# Swapping side chains in an antibody against ThiS

The target is thiamine biosynthesis protein ThiS: MPNLSLTVNGTDRSDVPTGTTVDGLLDILDMPHRDRGVAVAVDAEVVPRTAWATTVLADGDQVEVLVAVQGG

The starting antibody Fv, with its heavy (H:) and light (L:) chains each numbered sequentially: VH: EVQLVQSGAEVKKPGESLKISCKGSGYTFTDYLIGWVRQMPGKGLEWMGIINPDDSDTRYSPSFQGQVTISADKSISTAYLQWSSLKASDTAMYYCARASTDYPVAIYLPYWGQGTLVTVSS VL: QSVLTQPPSVSGAPGQRVTISCTGSSSNIENNQSVHWYQQLPGTAPKLLIYGNKKRASGVPDRFSGSKSGTSASLAITGLQSEDEADYYCQSWYINTGIMVFGGGTKLTVL

Folding the sequences together gives this model.
């Protein structure tokens, strides 16, 4: 399977395998610590945390990730 | 149906205080951010700030920080925009709008109130 | 300060295609860059037209389309009609600065 062509926070990526979920993308981005400070949208639709593992990314998706890593 | 109903037009003098309101209905009020947008006569849209009505977490545009207060009363599904001392340059149309989300990512404004015209003149 | 630049006006004859550009003015603009578009008919509140660069809001005809490449986004209107005469605004939310920005607006005149 070829890699997807998508963007993350405005940066093009072509290293994401076809079939990757939102959860898998966060692993690729080296974000394994995913407590309350993380929000994700795909094509301007918020993906709730409960759907990260089941939301499959598509070619051309625009992903936006907010990380508030200054923990409380 | 999602509706945002704003309070009526205001005619005020410089130095007076003002609090205008935006009542949301047709959805769970605390599930979405509420934004305020200014449009000066004949000019474009300017974002003023946004509030999460669930916890009152508020974020202001740098241009409006310290100039206005944004607040909400979730018990009556109402957001507010407030001035302690109006200036003539505050004359504008003010819109409230419901954001697409309760999270600070990919925010856009799918629902708008009808606007509140504020006129400040001596 | 982040700015979205739009042409102040565009015009077209009925049935024609017009495009409205929305261009970032700073190196931060391309980050967090979902671009959304609003139509403001004379004397009315703005109405969401396009979100997420290219997705049409409910009830928006498919002659309205959006696109984005790099720091530039475009709204295209085909089959131009007299009721399309309005002001059009692009908008973005910048995650790194936590601000919302509107473009300066474009007045569309139908000739």
């Amino acid at each position: 399977m070829p890699n997807l062509s998508l963007t993350v926070n405005g940066t093009d990526r072509s290293d994401v395998p076809t079939g990757t979920t939102v959860d898998g993308l966060l692993d690729i981005l080296d974000m394994p610590h995913r407590d309350r400070g993380v929000a994700v949208a795909v094509d301007a639709e918020v993906v709730p945390r409960t759907a990260w593992a089941t939301t499959v990314l598509a070619d051309g998706d625009q992903v936006e990730v907010l990380v508030a890593v200054q923990g409380g | 149906e999602v509706q945002l109903v704003q309070s009526g037009a205001e005619v005020k003098k410089p130095g007076e205080s003002l609090k205008i309101s935006c009542k949301g209905s047709g959805y769970t009020f605390t599930d979405y951010l509420i934004g305020w947008v200014r449009q000066m006569p004949g000019k474009g849209l300017e974002w003023m700030g946004i509030i999460n009505p669930d916890d009152s977490d508020t974020r202001y545009s740098p241009s409006f920080q310290g100039q206005v207060t944004i607040s909400a009363d979730k018990s009556i599904s109402t957001a507010y925009l407030q001035w302690s001392s109006l200036k003539a340059s505050d004359t504008a149309m003010y819109y409230c709008a419901r954001a697409s989300t309760d999270y600070p990512v990919a925010i856009y404004l799918p629902y708008w109130g009808q606007g509140t015209l504020v006129t400040v003149s001596s | 300060q982040s700015v979205l630049t739009q042409p102040p006006s565009v015009s077209g004859a009925p049935g024609q295609r017009v495009t409205i550009s929305c261009t970032g003015s700073s190196s931060n603009i391309e980050n967090n860059q979902s671009v959304h578009w609003y139509q403001q008919l004379p004397g009315t509140a703005p109405k969401l037209l396009i979100y997420g660069n290219k997705k049409r809001a409910s009830g928006v005809p498919d002659r309205f389309s959006g696109s984005k490449s790099g720091t530039s986004a475009s709204l295209a209107i085909t089959g131009l009609q007299s009721e399309d005469e309005a002001d059009y605004y692009c908008q973005s939310w910048y995650i790194n600065t936590g601000i919302m920005v509107f473009g300066g607006g474009t007045k569309l005149t139908v000739l």

Every structure and every change in binding described here was predicted by computation, and none was measured.

## 1. H:A106R and L:I95D

The first candidate combined H:A106R in CDR-H3 with L:I95D in CDR-L3, and predicted affinity decreased. Both swaps put a charge in place of a nonpolar side chain. However, neither this candidate nor the starting antibody could be placed reliably on ThiS, so contacts could not explain the loss. The starting sequence remained the working design.

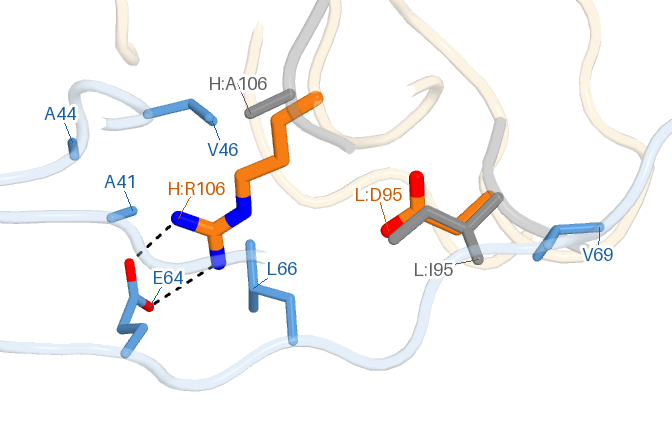
H:A106R and L:I95D near target A41, A44, V46, E64, L66 and V69, with the old binder laid onto the new pose, old side chains in gray, new ones in orange and target residues in blue. These views use one predicted model apiece and draw its polar contacts as dashes; the discussion ignores those that don't recur across predictions.

## 2. L:I95F

L:I95F was predicted to be deleterious. Phenylalanine kept this CDR-L3 position hydrophobic but traded a branched side chain for a larger, flat ring. With the binding mode still uncertain, a poor fit was only a guess, and isoleucine stayed.

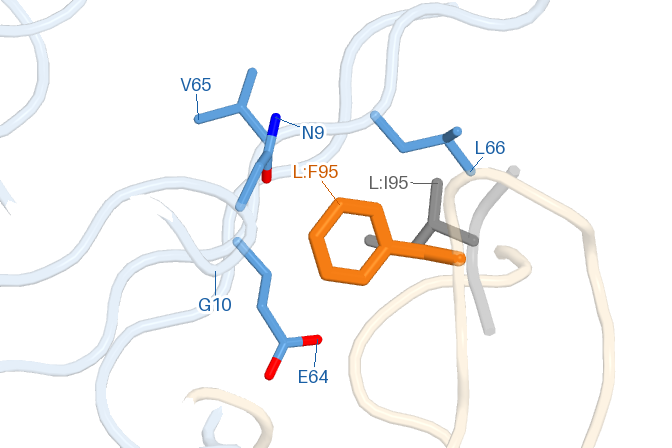
L:I95F beside target N9, G10, E64, V65 and L66.

## 3. H:Y108R

Predicted affinity decreased with H:Y108R, which replaced an aromatic ring in CDR-H3 with a flexible, positively charged side chain. The model again offered no dependable geometry to interpret, and the swap was dropped.

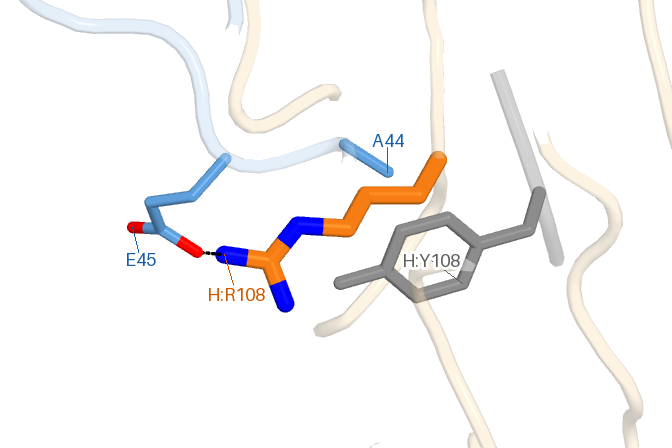
H:Y108R with target A44 and E45.

## 4. L:N31K

In CDR-L1, L:N31K was predicted to destabilize the complex. Lysine added both length and charge, but the antibody's placement was too uncertain to tell which mattered. The working design was unchanged.

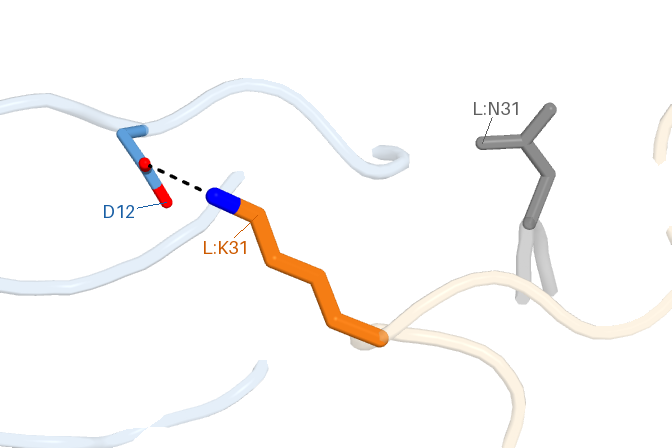
L:N31K near target D12, with the old binder overlaid on the new pose.

## 5. H:P104L and H:L109F

Two CDR-H3 swaps, H:P104L and H:L109F, together increased predicted affinity. For the first time, the antibody took up a well-defined position on ThiS. H:L104 just grazed target L66, while H:F109 made no consistent contact with the target.

So little contact seemed unlikely to account for the whole gain. Proline restricts the backbone, and replacing it may have let the loop adopt a better shape, though this candidate alone could not separate the two swaps. Both entered the working design.

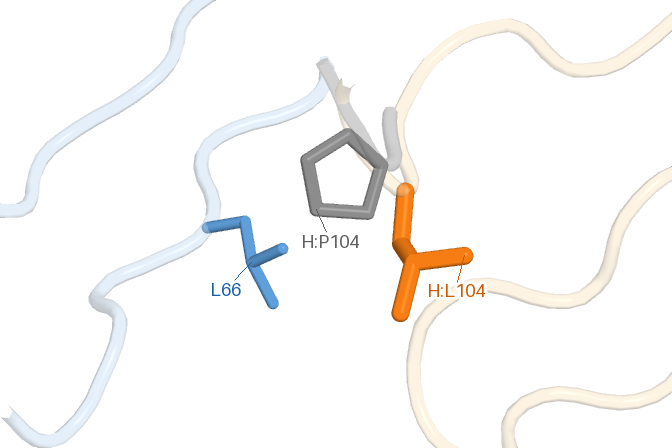
H:P104L next to target L66.

## 6. H:L104P

H:L104P restored the proline while keeping H:F109, and was predicted to be deleterious. Where leucine had brushed target L66, there was no longer a trustworthy binding mode at all. This isolated the leucine as a contributor, whether through loop shape or hydrophobic contact, and left the value of H:F109 unresolved. H:L104 stayed.

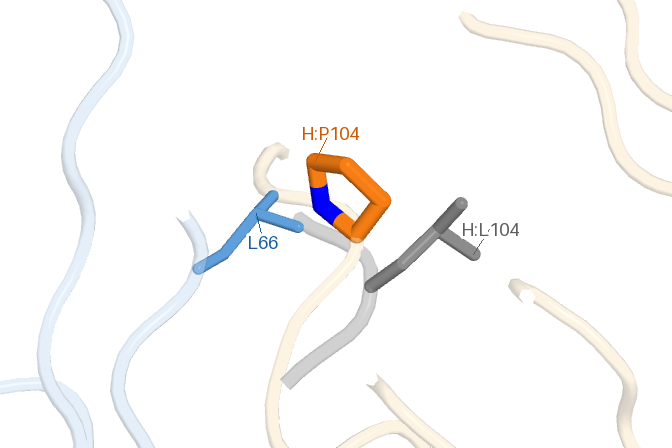
H:L104P next to target L66.

## 7. L:N96S

The CDR-L3 swap L:N96S decreased predicted affinity. Asparagine had formed a hydrogen bond to the backbone of target N9, whereas serine made no lasting contact. Serine is also polar, but it was probably too short to bridge the gap, and asparagine was retained.

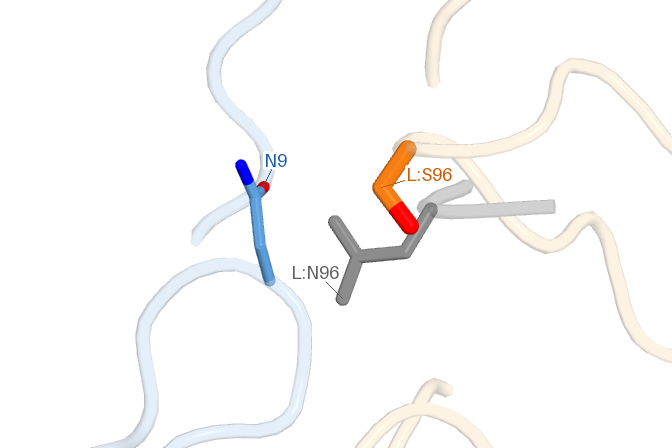
L:N96S with target N9.

## 8. H:Y103R

H:Y103R, in CDR-H3, was predicted to destabilize the complex severely. The tyrosine had rested against target A39 and V46, and with arginine the antibody lost its well-defined placement. Those nonpolar target side chains suit an aromatic ring and offer nothing to balance a positive charge, a likely reason for the large loss. The swap was discarded.

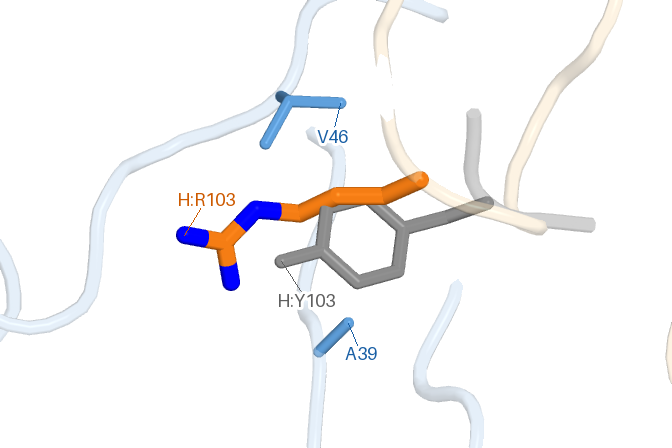
H:Y103R beside target A39 and V46.

## 9. L:S34Y

With L:S34Y in CDR-L1, predicted affinity decreased. Serine had hydrogen-bonded to target Q62. Tyrosine instead bonded to the backbone of target D43 and Q62, and lay against both of them and A44. Meanwhile, L:K55 gained close contact and a salt bridge with target D43.

Elsewhere, however, H:Y108 lost its packing against target A44, as did L:I95 against target L66. The bulky ring may have shifted the interface, gaining local contacts at the expense of more useful ones. Serine stayed.

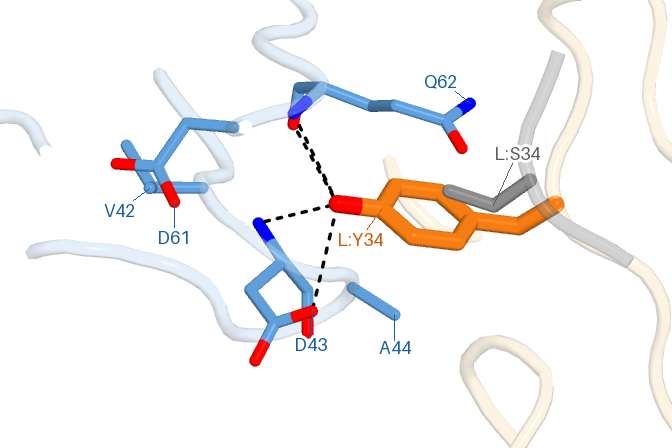
L:S34Y among target V42, D43, A44, D61 and Q62.

## 10. H:T101S

H:T101S, which removed a methyl group from CDR-H3, was predicted to be beneficial. Threonine had sat against target V46, which serine only skimmed, and H:V105 also lost its contact with target L66. These losses did not explain the gain, although an unbranched residue may have eased strain in the loop. The swap was carried forward.

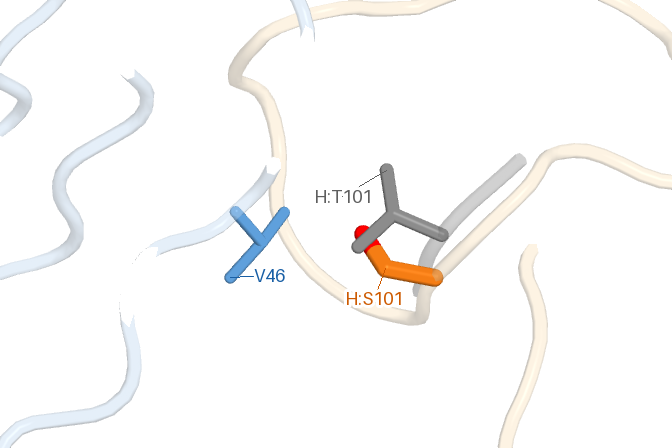
H:T101S with target V46.

## 11. H:D102K

Reversing a charge in CDR-H3 with H:D102K increased predicted affinity. Neither aspartate nor lysine touched the target consistently, so direct contacts gave no explanation. Longer-range electrostatics was a plausible cause, since this face of the target carries acidic D43, E45 and E64. Lysine joined the working design.

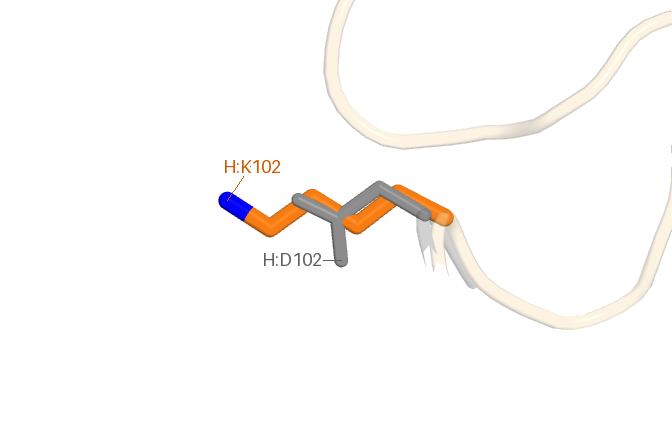
H:D102K, with no target residue close enough to draw.

## 12. H:Y108I

The CDR-H3 swap H:Y108I was predicted to destabilize the complex. Tyrosine had both leaned on target A44 and hydrogen-bonded to its backbone. Isoleucine, shorter and lacking a hydroxyl, did neither. A new hydrogen bond from L:N32 to the backbone of target G10 apparently did not compensate, and tyrosine was kept.

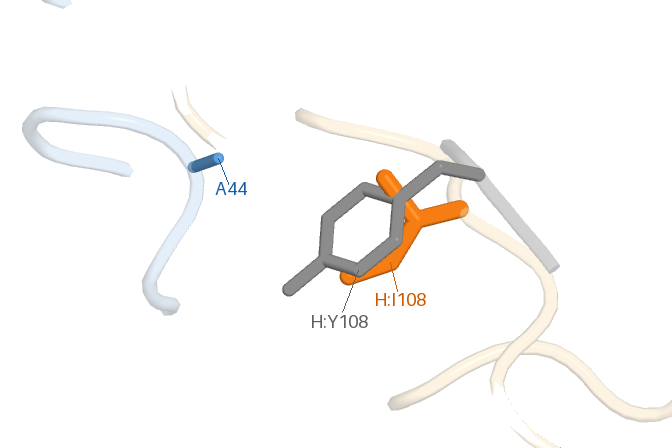
H:Y108I beside target A44.

## 13. L:N32H and L:I95Y

Pairing L:N32H in CDR-L1 with L:I95Y in CDR-L3 decreased predicted affinity sharply. L:N32 had nestled against target G10, hydrogen-bonded to D12 and used its own backbone to bond to Q62. L:I95 had fitted against target N9, E64 and L66.

With both replaced, the model could no longer settle on a binding mode. Either larger ring might have crowded its site, but the effects could not be separated. Neither swap was kept.

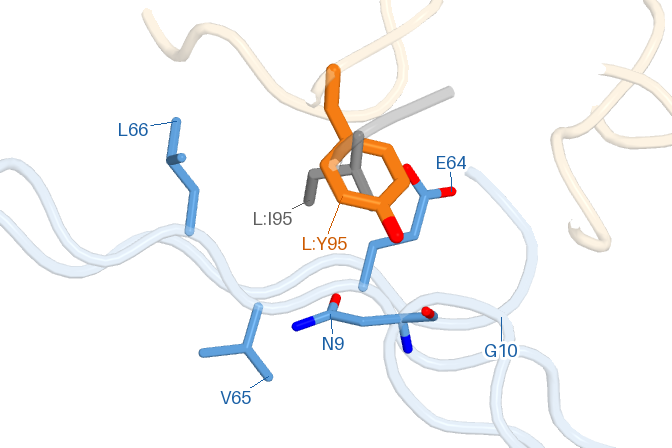
L:I95Y with target N9, G10, E64, V65 and L66.

## 14. H:A106S

Adding a hydroxyl in CDR-H3 through H:A106S was predicted to be deleterious. Serine preserved alanine's contact with target A44 and its backbone hydrogen bond to target E64. It also bonded to E64 through its side chain, while L:N32 gained a bond to the backbone of target G10.

The contacts alone did not explain the loss. A hydroxyl must shed water to enter an interface, and the new bonds may not have repaid that cost. Alanine remained.

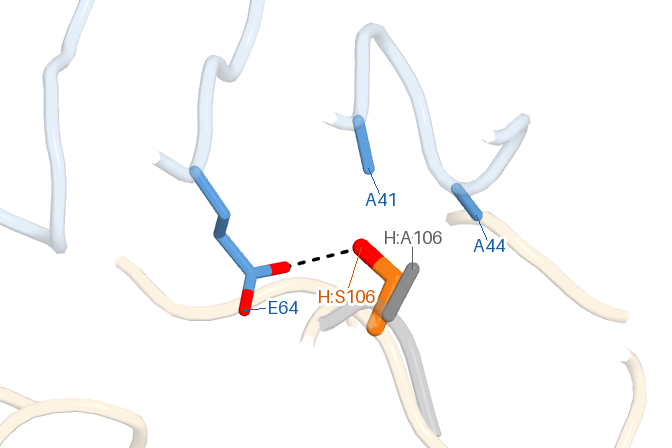
H:A106S near target A41, A44 and E64.

## 15. H:A106M

At the same position, H:A106M was predicted to be strongly deleterious. Methionine kept the backbone bond to target E64 and extended the packing from A44 to A41 and E64. L:N32 also picked up contact with target T7.

The added contacts gave no obvious reason for the drop. One reading is that the loop lay so close to ThiS that a long side chain fitted only with strain. The working design kept alanine.

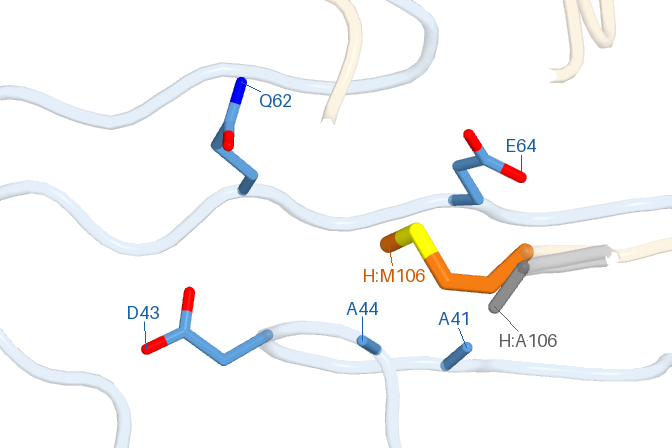
H:A106M among target A41, D43, A44, Q62 and E64.

## 16. L:I29D

L:I29D, in CDR-L1, was predicted to be roughly neutral. Isoleucine and aspartate each made only glancing contact with target G10 and T11, which may be why such different chemistry was tolerated. Elsewhere, L:N32 gained contact with target T7 and L:N96 lost its bond to the backbone of target N9, changes that perhaps offset each other. The swap was not adopted.

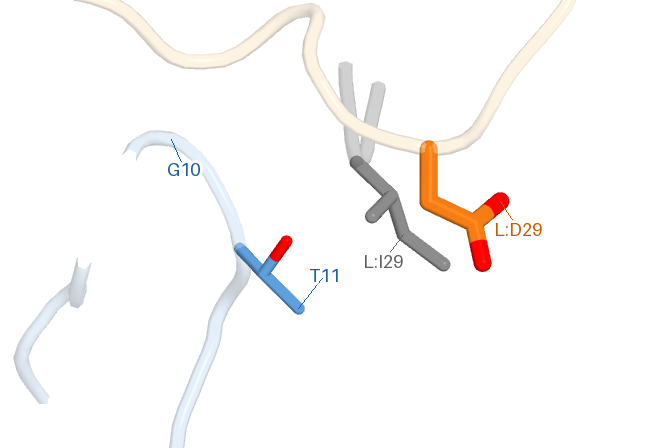
L:I29D beside target G10 and T11.

## The final design and what ThiS wants

The best design was candidate 11, carrying H:T101S, H:D102K, H:P104L and H:L109F. Its predicted affinity was far higher than that of the starting antibody, and its interface was modelled with confidence.

Its sequence: VH: EVQLVQSGAEVKKPGESLKISCKGSGYTFTDYLIGWVRQMPGKGLEWMGIINPDDSDTRYSPSFQGQVTISADKSISTAYLQWSSLKASDTAMYYCARASSKYLVAIYFPYWGQGTLVTVSS VL: QSVLTQPPSVSGAPGQRVTISCTGSSSNIENNQSVHWYQQLPGTAPKLLIYGNKKRASGVPDRFSGSKSGTSASLAITGLQSEDEADYYCQSWYINTGIMVFGGGTKLTVL

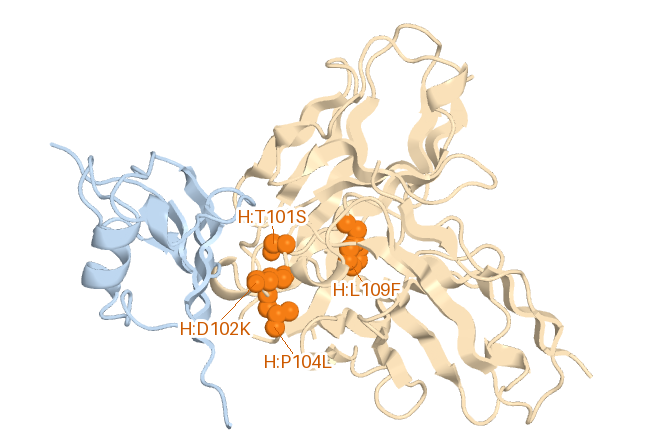
The whole final complex, with ThiS in pale blue, the antibody in pale orange and side chains that differ from the start as orange spheres.

The predictions favor a CDR-H3 that covers the nonpolar surface of ThiS. That means an aromatic H:Y103 over target A39 and V46, an aliphatic H:L104 against L66, and H:V105 against A39, A41 and E64. A small H:A106 fits beside target A44 while its backbone bonds to E64, and H:Y108 offers A44 both a ring and a hydrogen bond. Nearby, serine is preferred at H:101 and lysine at H:102.

In the light chain, they favor a branched, hydrophobic L:I95 against target N9, E64 and L66, supported by compact polar residues: L:N32 bonding to target D12 and Q62, L:S34 to Q62, and L:N96 to the N9 backbone. The final model also pairs L:Y51 with target E45, L:N53 with Q62, and L:K55 with E45 and the D43 backbone, though no swap tested those positions.

The predictions argue against proline at H:104, arginine at H:103, loss of the tyrosine at H:108, a shorter side chain at L:96, anything larger than alanine at H:106, and aromatic rings at L:34 or L:95. They also caution against adding contacts for their own sake, since several candidates touched more of ThiS and were still predicted to bind less well.